Biochemist: The target is the addiction module antidote protein from Candidatus Erwinia dacicola.

Target sequence: MTNKFNNQQEIVEYLNLQAESGYHRVLIAAIRTVVRDKGVDPVAREACMTIDEVGSTLSGKTEPSFSAILKITKALRLKLHFTIA

Starting antibody Fv, with heavy (H:) and light (L:) chains each numbered sequentially: VH: QVQLVQSGAEVKKPGSSVKVSCKASGGYFSNRAISWVRQAPGQGLEWMGWILPKYRKTNYAQKFQGRVIITADESSNTAYMELNSLKSEDTAVYYCAKLNFYKYNLNGLIGLGALFIWGQGTMVTVSS VL: DIVLTQTPLSLPVSLGDQASISCRSSQSLVDSNGSNALHWYLQKPGQSPKLLIYKASLQYSGVPDRFSGSGSGTDFTLKISRVEAEDLGVYFCSQTLQKGTITFGAGTKLELK

In silico complex, binder last:
Amino acid sequence: MTNKFNNQQEIVEYLNLQAESGYHRVLIAAIRTVVRDKGVDPVAREACMTIDEVGSTLSGKTEPSFSAILKITKALRLKLHFTIA
Amino acid sequence: QVQLVQSGAEVKKPGSSVKVSCKASGGYFSNRAISWVRQAPGQGLEWMGWILPKYRKTNYAQKFQGRVIITADESSNTAYMELNSLKSEDTAVYYCAKLNFYKYNLNGLIGLGALFIWGQGTMVTVSS
Amino acid sequence: DIVLTQTPLSLPVSLGDQASISCRSSQSLVDSNGSNALHWYLQKPGQSPKLLIYKASLQYSGVPDRFSGSGSGTDFTLKISRVEAEDLGVYFCSQTLQKGTITFGAGTKLELK
């Protein structure tokens, strides 16, 4: 069964929880899960990326560009915020 | 990798106090809530309280109110749990654990996440 | 106070079996945002508890896909599609709803037949 998100706050909590590991592959997989829940087509359109570009960015088989990740997170209506380590 | 490392096992007499430490390594302490949970031998998990180091705010389970003191030292990245007036029933493994999320405002705590990182546990034995 | 009731308390299995563990809450665990404030932990023998499932259904990092959580409101289920030896131990549900308190179910021991 895939994850189902009840609201945007839950998406934020999920992504931040997965990011706590410090492993980029875990965070990329988490973003992929959110994109699947929202639909790849609408996210790709909002990110101004092709479906194939979104897929390859989140595949886990390549090192994605930071620019591509930022486009996708912005399309998910997410904003990066840094806190003191 | 973030880890929580706790102080060693303690043997205590009834009526005394114990103070268990919990040091965060490989990560941050100050922007998270730290909770204390104990487990008597063969028993389940029992929440004792949490601290929000950023706000110096604590909340204790009613059962432990008046006997437990939870503190944090942000400079050393260490939290402490002190349990006073020990009884044999306090024999347990004491865990510290880090919450992944909390939301706190002028109305107090309005949301909590889950305990996603746990210390190794500290056995406290209370016997005469 | 919110009471969490887990069933069964002991669940004997063979490796490769599907396992299902129930957690029932005395009150709804749906918060003001519509999320379920219910989490699942596994405590393996001799180890600290570890988070498996966040907010009823969201897998934590490193948790195998064979673990899934479901349910809403008062009734929640943890399923293991194919039990492996590393899955043996005690499973706890926990709530973190309003009042900033945390409570745990009594635990379900997953053990070999």
């Amino acid at each position: 069964m895939t994850n189902k998100f009840n609201n945007q706050q839950e998406i934020v909590e999920y992504l931040n929880l997965q990011a706590e590991s410090g492993y980029h592959r875990v965070l990329i997989a988490a973003i992929r899960t959110v994109v699947r829940d929202k639909g790849v087509d609408p996210v790709a359109r909002e990110a101004c990326m092709t479906i194939d570009e979104v897929g390859s960015t989140l595949s886990g088989k390549t090192e994605p560009s930071f620019s591509a990740i930022l486009k996708i997170t912005k399309a998910l209506r997410l904003k990066l915020h840094f806190t003191i380590a | 990798q973030v880890q929580l490392v706790q102080s060693g096992a303690e043997v205590k007499k009834p009526g005394s106090s114990v103070k268990v430490s919990c040091k965060a390594s490989g990560g941050y302490f100050s922007n998270r809530a730290i909770s204390w949970v104990r487990q008597a031998p063969g028993q389940g998990l029992e929440w004792m309280g949490w601290i929000l180091p950023k706000y110096r705010k604590t909340n204790y389970a009613q059962k432990f109110q008046g006997r437990v003191i939870i503190t944090a030292d942000e400079s050393s990245n260490t939290a402490y749990m002190e349990l006073n007036s020990l009884k044999s029933e306090d024999t347990a493994v004491y865990y510290c654990a880090k919450l992944n999320f909390y939301k706190y405002n002028l109305n107090g705590l309005i949301g909590l996440g889950a305990l996603f990182i746990w210390g190794q546990g500290t056995m406290v034995t209370v016997s005469s | 106070d919110i009471v969490l009731t887990q069933t069964p308390l002991s669940l004997p299995v063979s490796l490769g079996d599907q396992a299902s563990i129930s957690c029932r809450s005395s009150q709804s665990l749906v918060d003001s945002n519509g999320s379920n404030a219910l989490h699942w932990y596994l405590q393996k023998p001799g180890q600290s508890p570890k988070l498996l499932i966040y907010k009823a259904s969201l897998q934590y990092s490193g948790v195998p896909d064979r673990f899934s959580g479901s349910g809403s409101g008062t009734d929640f289920t943890l399923k293991i599609s194919r039990v492996e030896a590393e899955d043996l131990g005690v499973y706890f549900c926990s709530q973190t709803l309003q009042k900033g308190t945390i409570t745990f179910g009594a635990g379900t021991k997953l053990e070999l037949k």

Structural biologist: Every structure and effect on binding here is computed from a model of the interface, not measured.

Biochemist: Is predicted binding better after H:F101N with L:N33Q, or not?

Structural biologist: Not. It's worse. In CDR-H3, H:Phe101 rests against target Glu13, while the backbone of L:Asn33 in CDR-L1 hydrogen-bonds to target Asn7. The mutant has no reliable placement. Losing the ring may cost packing, but either swap could be responsible.

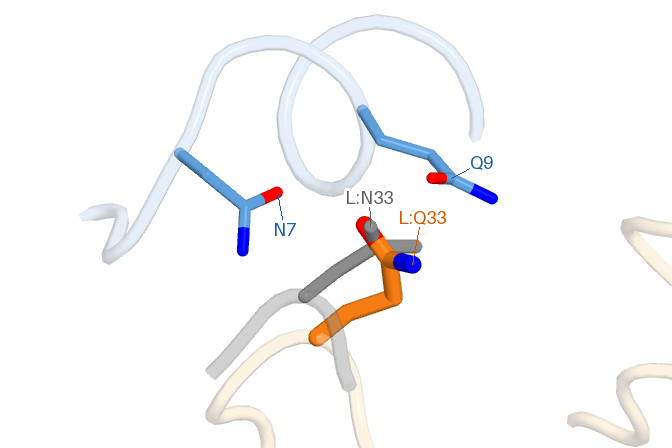
L:N33Q near target Asn7 and Gln9, with the old side chain gray, the new one orange and target residues blue. The close-ups each come from a single predicted structure, whose polar contacts are dashed; a bond that most other predictions lack is treated as absent in the text.

Biochemist: Is the H:R32N mutant predicted to be the better binder?

Structural biologist: No, predicted worse. H:Arg32 in CDR-H1 forms a salt bridge with target Glu20. Asparagine is shorter and neutral, and plausibly offers nothing in exchange for that bridge. The model cannot settle on a pose.

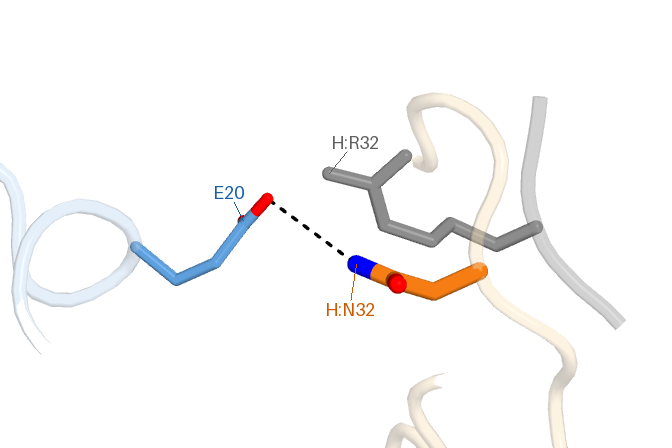
H:R32N beside target Glu20.

Biochemist: Help me understand how L:Y54F with L:Y60E affects recognition.

Structural biologist: Predicted recognition suffers badly. Framework residue L:Tyr54 hydrogen-bonds to target Glu13 and lies against both it and Leu17, which L:Tyr60 in CDR-L2 also covers. The swaps remove a hydroxyl and put a charge beside a leucine. Either might explain why the mutant's placement becomes uncertain.

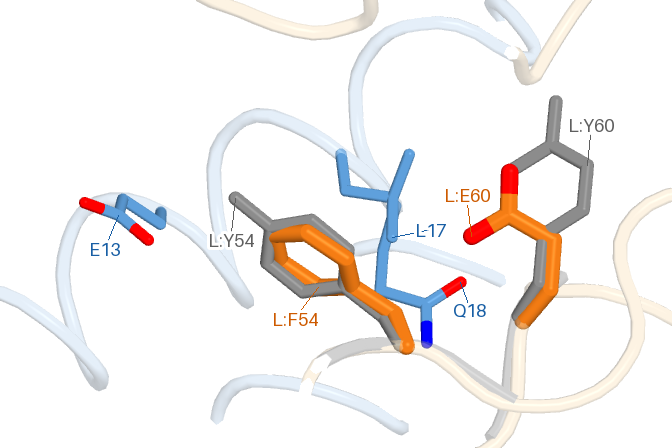
L:Y54F and L:Y60E laid onto the earlier pose, with target Glu13, Leu17 and Gln18.

Biochemist: Is the interaction likely to be reinforced by L:Y60H alone?

Structural biologist: No, likely undermined severely, with no dependable pose. Histidine keeps a ring, but is smaller and more polar than tyrosine, so I infer it makes a poor partner for target Leu17. The starting design remains the current lead.

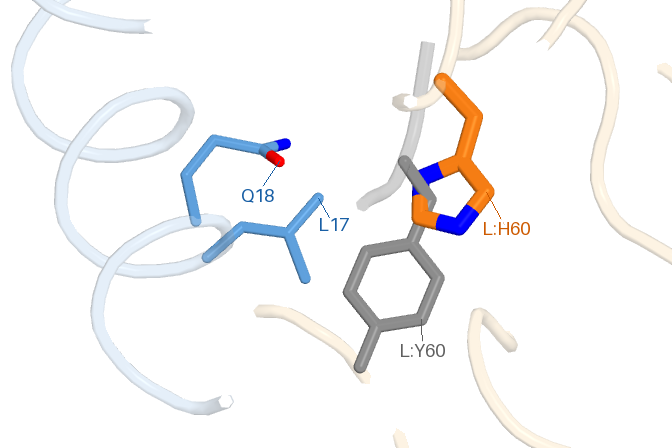
L:Y60H near target Leu17 and Gln18.

Biochemist: How does H:R32Y with L:S61H change binding?

Structural biologist: It boosts predicted binding, and this mutant becomes the current lead. In CDR-L2, L:His61 keeps the serine's backbone hydrogen bond to target Gln18 and adds packing against Ser21 and Val26. Nearby, L:Ser57 gains a backbone hydrogen bond with target Asn3, and L:Gln59 meets Thr2. H:Tyr32 makes no consistent contact, so the Glu20 bridge is dispensable here. The histidine's reach is a tempting explanation, but the swaps arrive together.

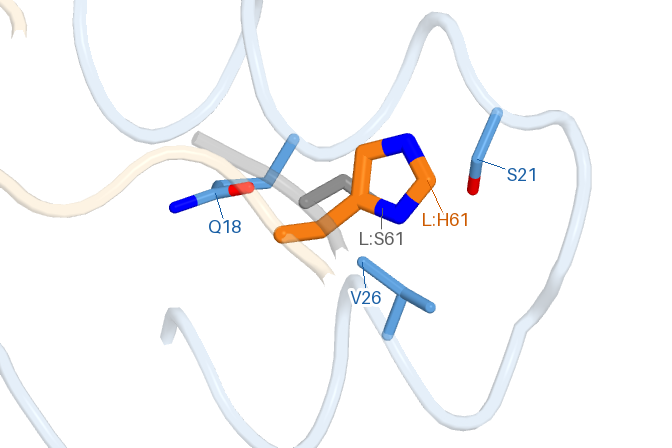
L:S61H with target Gln18, Ser21 and Val26.

Biochemist: Does L:S35A with L:N36R improve modelled binding, or not?

Structural biologist: Not. It's far worse. In CDR-L1, L:Ser35 hydrogen-bonds to target Asn7 and Glu10, while L:Asn36 only grazes Asn6. Alanine lacks the hydroxyl, and arginine adds bulk and charge next door. The mutant finds no clear pose, and I can't separate the two effects.

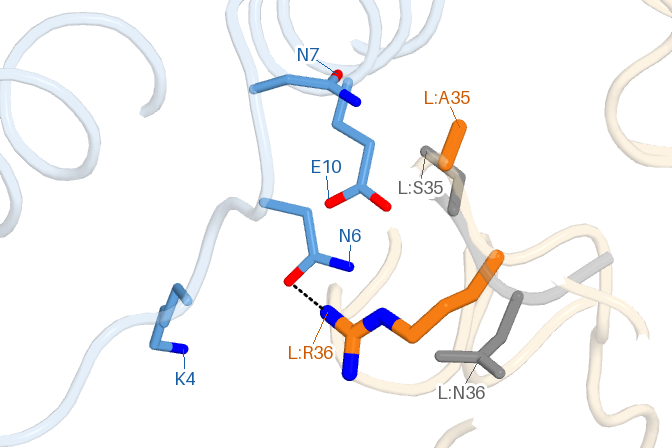
L:S35A and L:N36R near target Lys4, Asn6, Asn7 and Glu10.

Biochemist: Is the mutant with L:Y54E and L:L58V predicted to bind better?

Structural biologist: No, predicted much worse, with no trustworthy placement. Glutamate replaces the tyrosine's hydrogen bond to target Glu13 with possible repulsion. L:Leu58 in CDR-L2 nestles among target Asn3, Phe5, Glu10 and Tyr14, where valine may be too short.

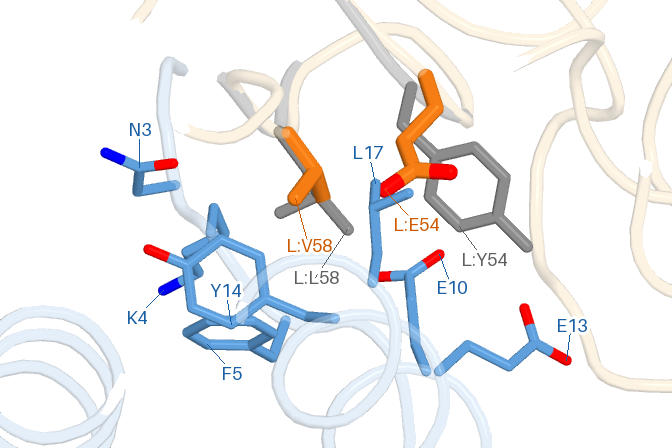
L:L58V and L:Y54E laid onto the earlier pose, with target Asn3, Phe5, Glu10, Glu13, Tyr14 and Leu17.

Biochemist: What do L:K55F and L:Y60M together do to recognition?

Structural biologist: Predicted recognition suffers greatly, and the pose is unresolved. L:Lys55 in CDR-L2 forms a salt bridge with target Glu13, which phenylalanine cannot do. Methionine could in principle cover target Leu17 as the tyrosine does, so this pair can't tell us whether it is tolerated.

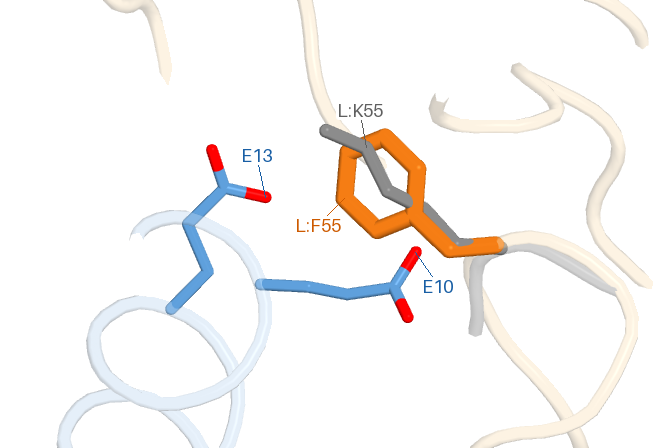
L:K55F laid onto the earlier pose, with target Glu10 and Glu13.

Biochemist: Is L:K55H by itself likely to reinforce the interaction?

Structural biologist: No, likely to undermine it sharply, again without a convincing pose. Histidine is shorter than lysine and mostly uncharged at neutral pH. This single swap suggests that target Glu13 needs a positive charge within reach.

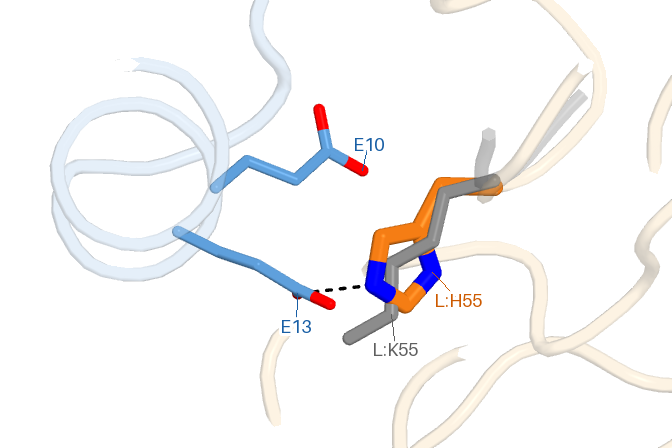
L:K55H near target Glu10 and Glu13.

Biochemist: Briefly, how does L:Y60L change binding?

Structural biologist: It boosts predicted binding, giving a new current lead. L:Leu60 sits against target Leu17 as the tyrosine did, and L:Ser35 gains packing with target Glu10. However, L:Ser57 loses its bond to target Asn3, and L:Gln59 loses its Thr2 contact and backbone bond to Gln18. The contacts don't clearly explain the gain. Given the histidine result, I infer that hydrophobic character matters more here than a ring.

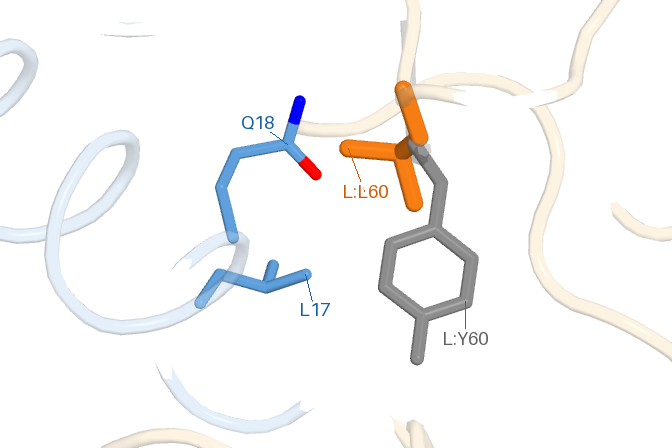
L:Y60L with target Leu17 and Gln18.

Biochemist: Is computed binding better after H:I117V with L:S35Y, or not?

Structural biologist: Not. It's much worse, and the placement is uncertain. H:Ile117 in CDR-H3 merely brushes target Glu20, whereas L:Ser35 hydrogen-bonds to Asn7 and Glu10. Tyrosine carries its hydroxyl much farther out on a bulky ring, so I suspect that swap, though it isn't isolated.

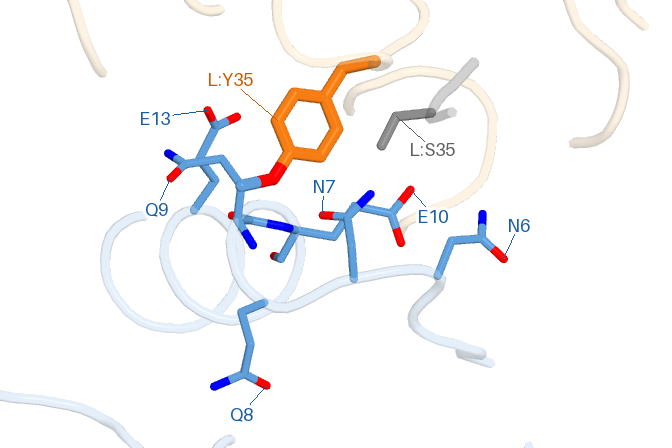
L:S35Y among target Asn6, Asn7, Gln9, Glu10 and Glu13.

Biochemist: Is the mutant carrying H:F116Y and H:I117H predicted to be the better binder?

Structural biologist: No, predicted comparable, so the current lead stays. H:Phe116 in CDR-H3 touches target Leu17 and Glu20, and tyrosine keeps only Leu17. Meanwhile H:His117 lies against Glu20 and hydrogen-bonds to it, going beyond the isoleucine's glancing contact. Gain and loss may cancel.

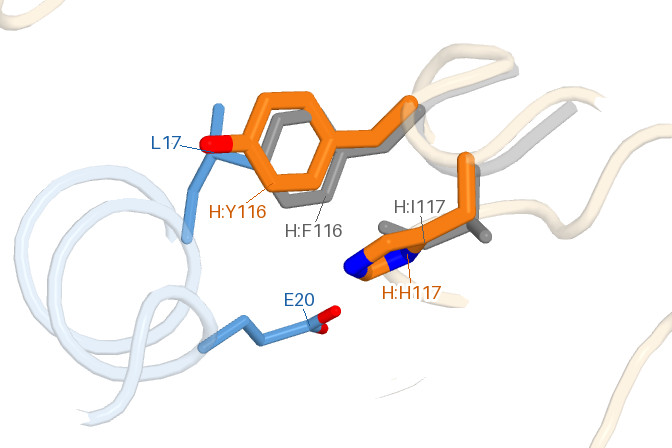
H:F116Y and H:I117H with target Leu17 and Glu20.

Biochemist: How should I expect H:Y32L with L:K55R to affect recognition?

Structural biologist: Predicted recognition improves, making this the current lead. L:Arg55 preserves the salt bridge to target Glu13 and adds packing against Glu10. Its longer, still positive side chain seems suited to this acidic patch. H:Leu32, like the tyrosine, has no lasting target contact, but it may contribute indirectly, so arginine can't take sole credit.

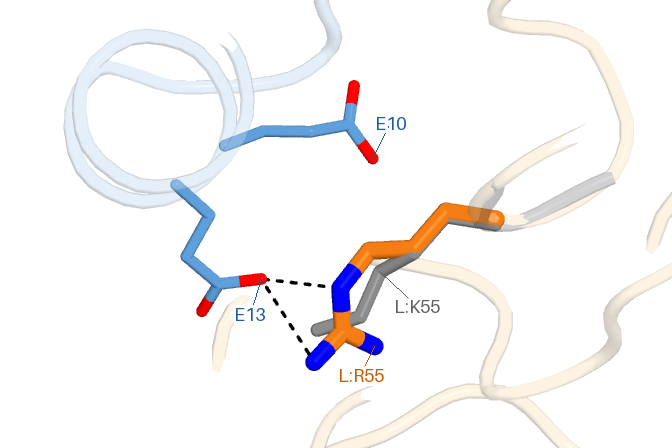
L:K55R with target Glu10 and Glu13.

Biochemist: Are H:Y28I and H:F116R together likely to reinforce the interaction?

Structural biologist: No, likely to undermine it. H:Tyr28 in CDR-H1 covers target Ile84 and Ala85, with a backbone hydrogen bond to Ala85. Isoleucine retains only the Ala85 packing. H:Arg116 still touches target Leu17, but loses the phenylalanine's Glu20 contact and forms no salt bridge, despite its charge. L:Gln59 also loses contact with target Met1. Either lost ring could matter.

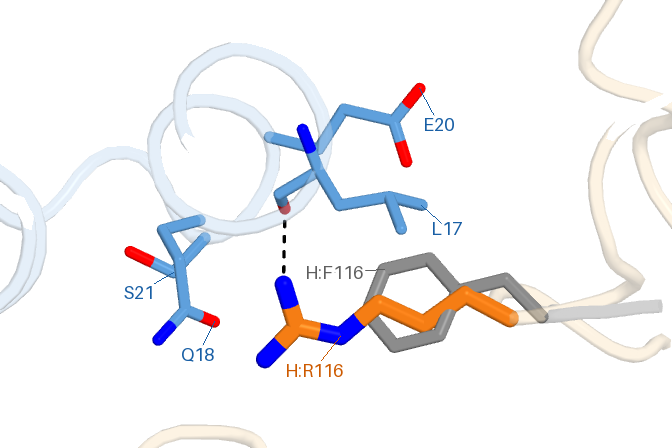
H:F116R near target Leu17, Gln18, Glu20 and Ser21.

Biochemist: In short, what does L:S35N with L:L58I do to binding?

Structural biologist: It erodes predicted binding. L:Asn35 hydrogen-bonds to target Asn6 and Asn7, but only packs against Glu10, where serine made a hydrogen bond. L:Ile58 keeps target Phe5, Glu10 and Tyr14 but loses Asn3. Elsewhere, H:Tyr102 replaces H:Phe101 against target Glu13, and L:Leu60 gains Tyr14. Even these modest swaps seem to shift the fit, and neither can be blamed alone.

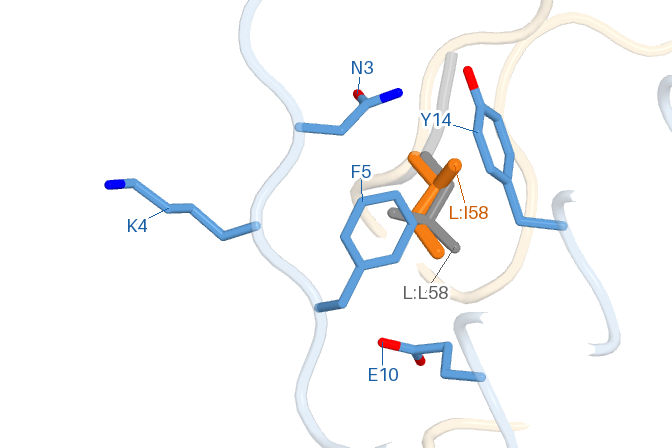
L:L58I with target Asn3, Lys4, Phe5, Glu10 and Tyr14.

Biochemist: Which design comes out best overall?

Structural biologist: The one carrying H:R32L, L:K55R, L:Y60L and L:S61H. It is predicted to bind far better than the start, with moderate confidence in the interface.

Its sequence: VH: QVQLVQSGAEVKKPGSSVKVSCKASGGYFSNLAISWVRQAPGQGLEWMGWILPKYRKTNYAQKFQGRVIITADESSNTAYMELNSLKSEDTAVYYCAKLNFYKYNLNGLIGLGALFIWGQGTMVTVSS VL: DIVLTQTPLSLPVSLGDQASISCRSSQSLVDSNGSNALHWYLQKPGQSPKLLIYRASLQLHGVPDRFSGSGSGTDFTLKISRVEAEDLGVYFCSQTLQKGTITFGAGTKLELK

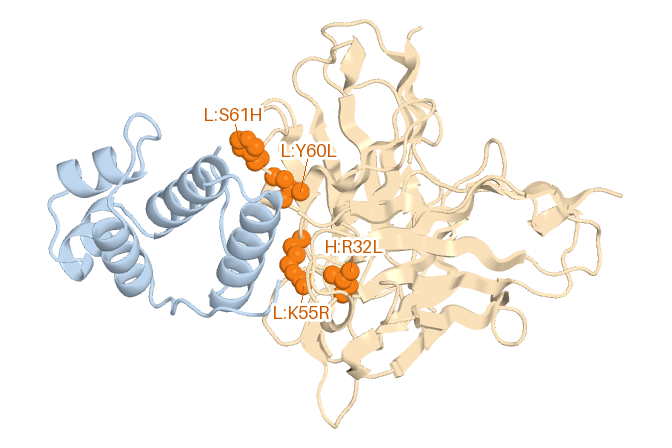
The final complex, with the target pale blue, the binder pale orange and side chains that differ from the start as orange spheres.

Biochemist: What does this target want from a binder?

Structural biologist: The predictions favor a close match to the helical face bearing target Glu10, Glu13, Leu17 and Glu20. For the first two acids, that means a long, positive side chain at L:55, arginine in the best design, with hydroxyls from L:Ser35 and L:Tyr54 and packing from H:Phe101. Glu20 pairs with H:Lys98 in that design, and H:32 needn't supply a charge.

Around target Leu17, they favor hydrophobic cover from L:Leu60, L:Tyr54 and H:Phe116. At the edges, L:Leu58 fills the space by target Phe5 and Tyr14, L:His61 reaches Val26, and H:Tyr28 holds Ile84 and Ala85.

The clearest swaps to avoid are histidine at L:55 or L:60 and asparagine at H:32, each unfavorable alone. Replacing L:Ser35, L:Tyr54 or L:Leu58 also scores poorly every time, though that evidence comes only from paired swaps.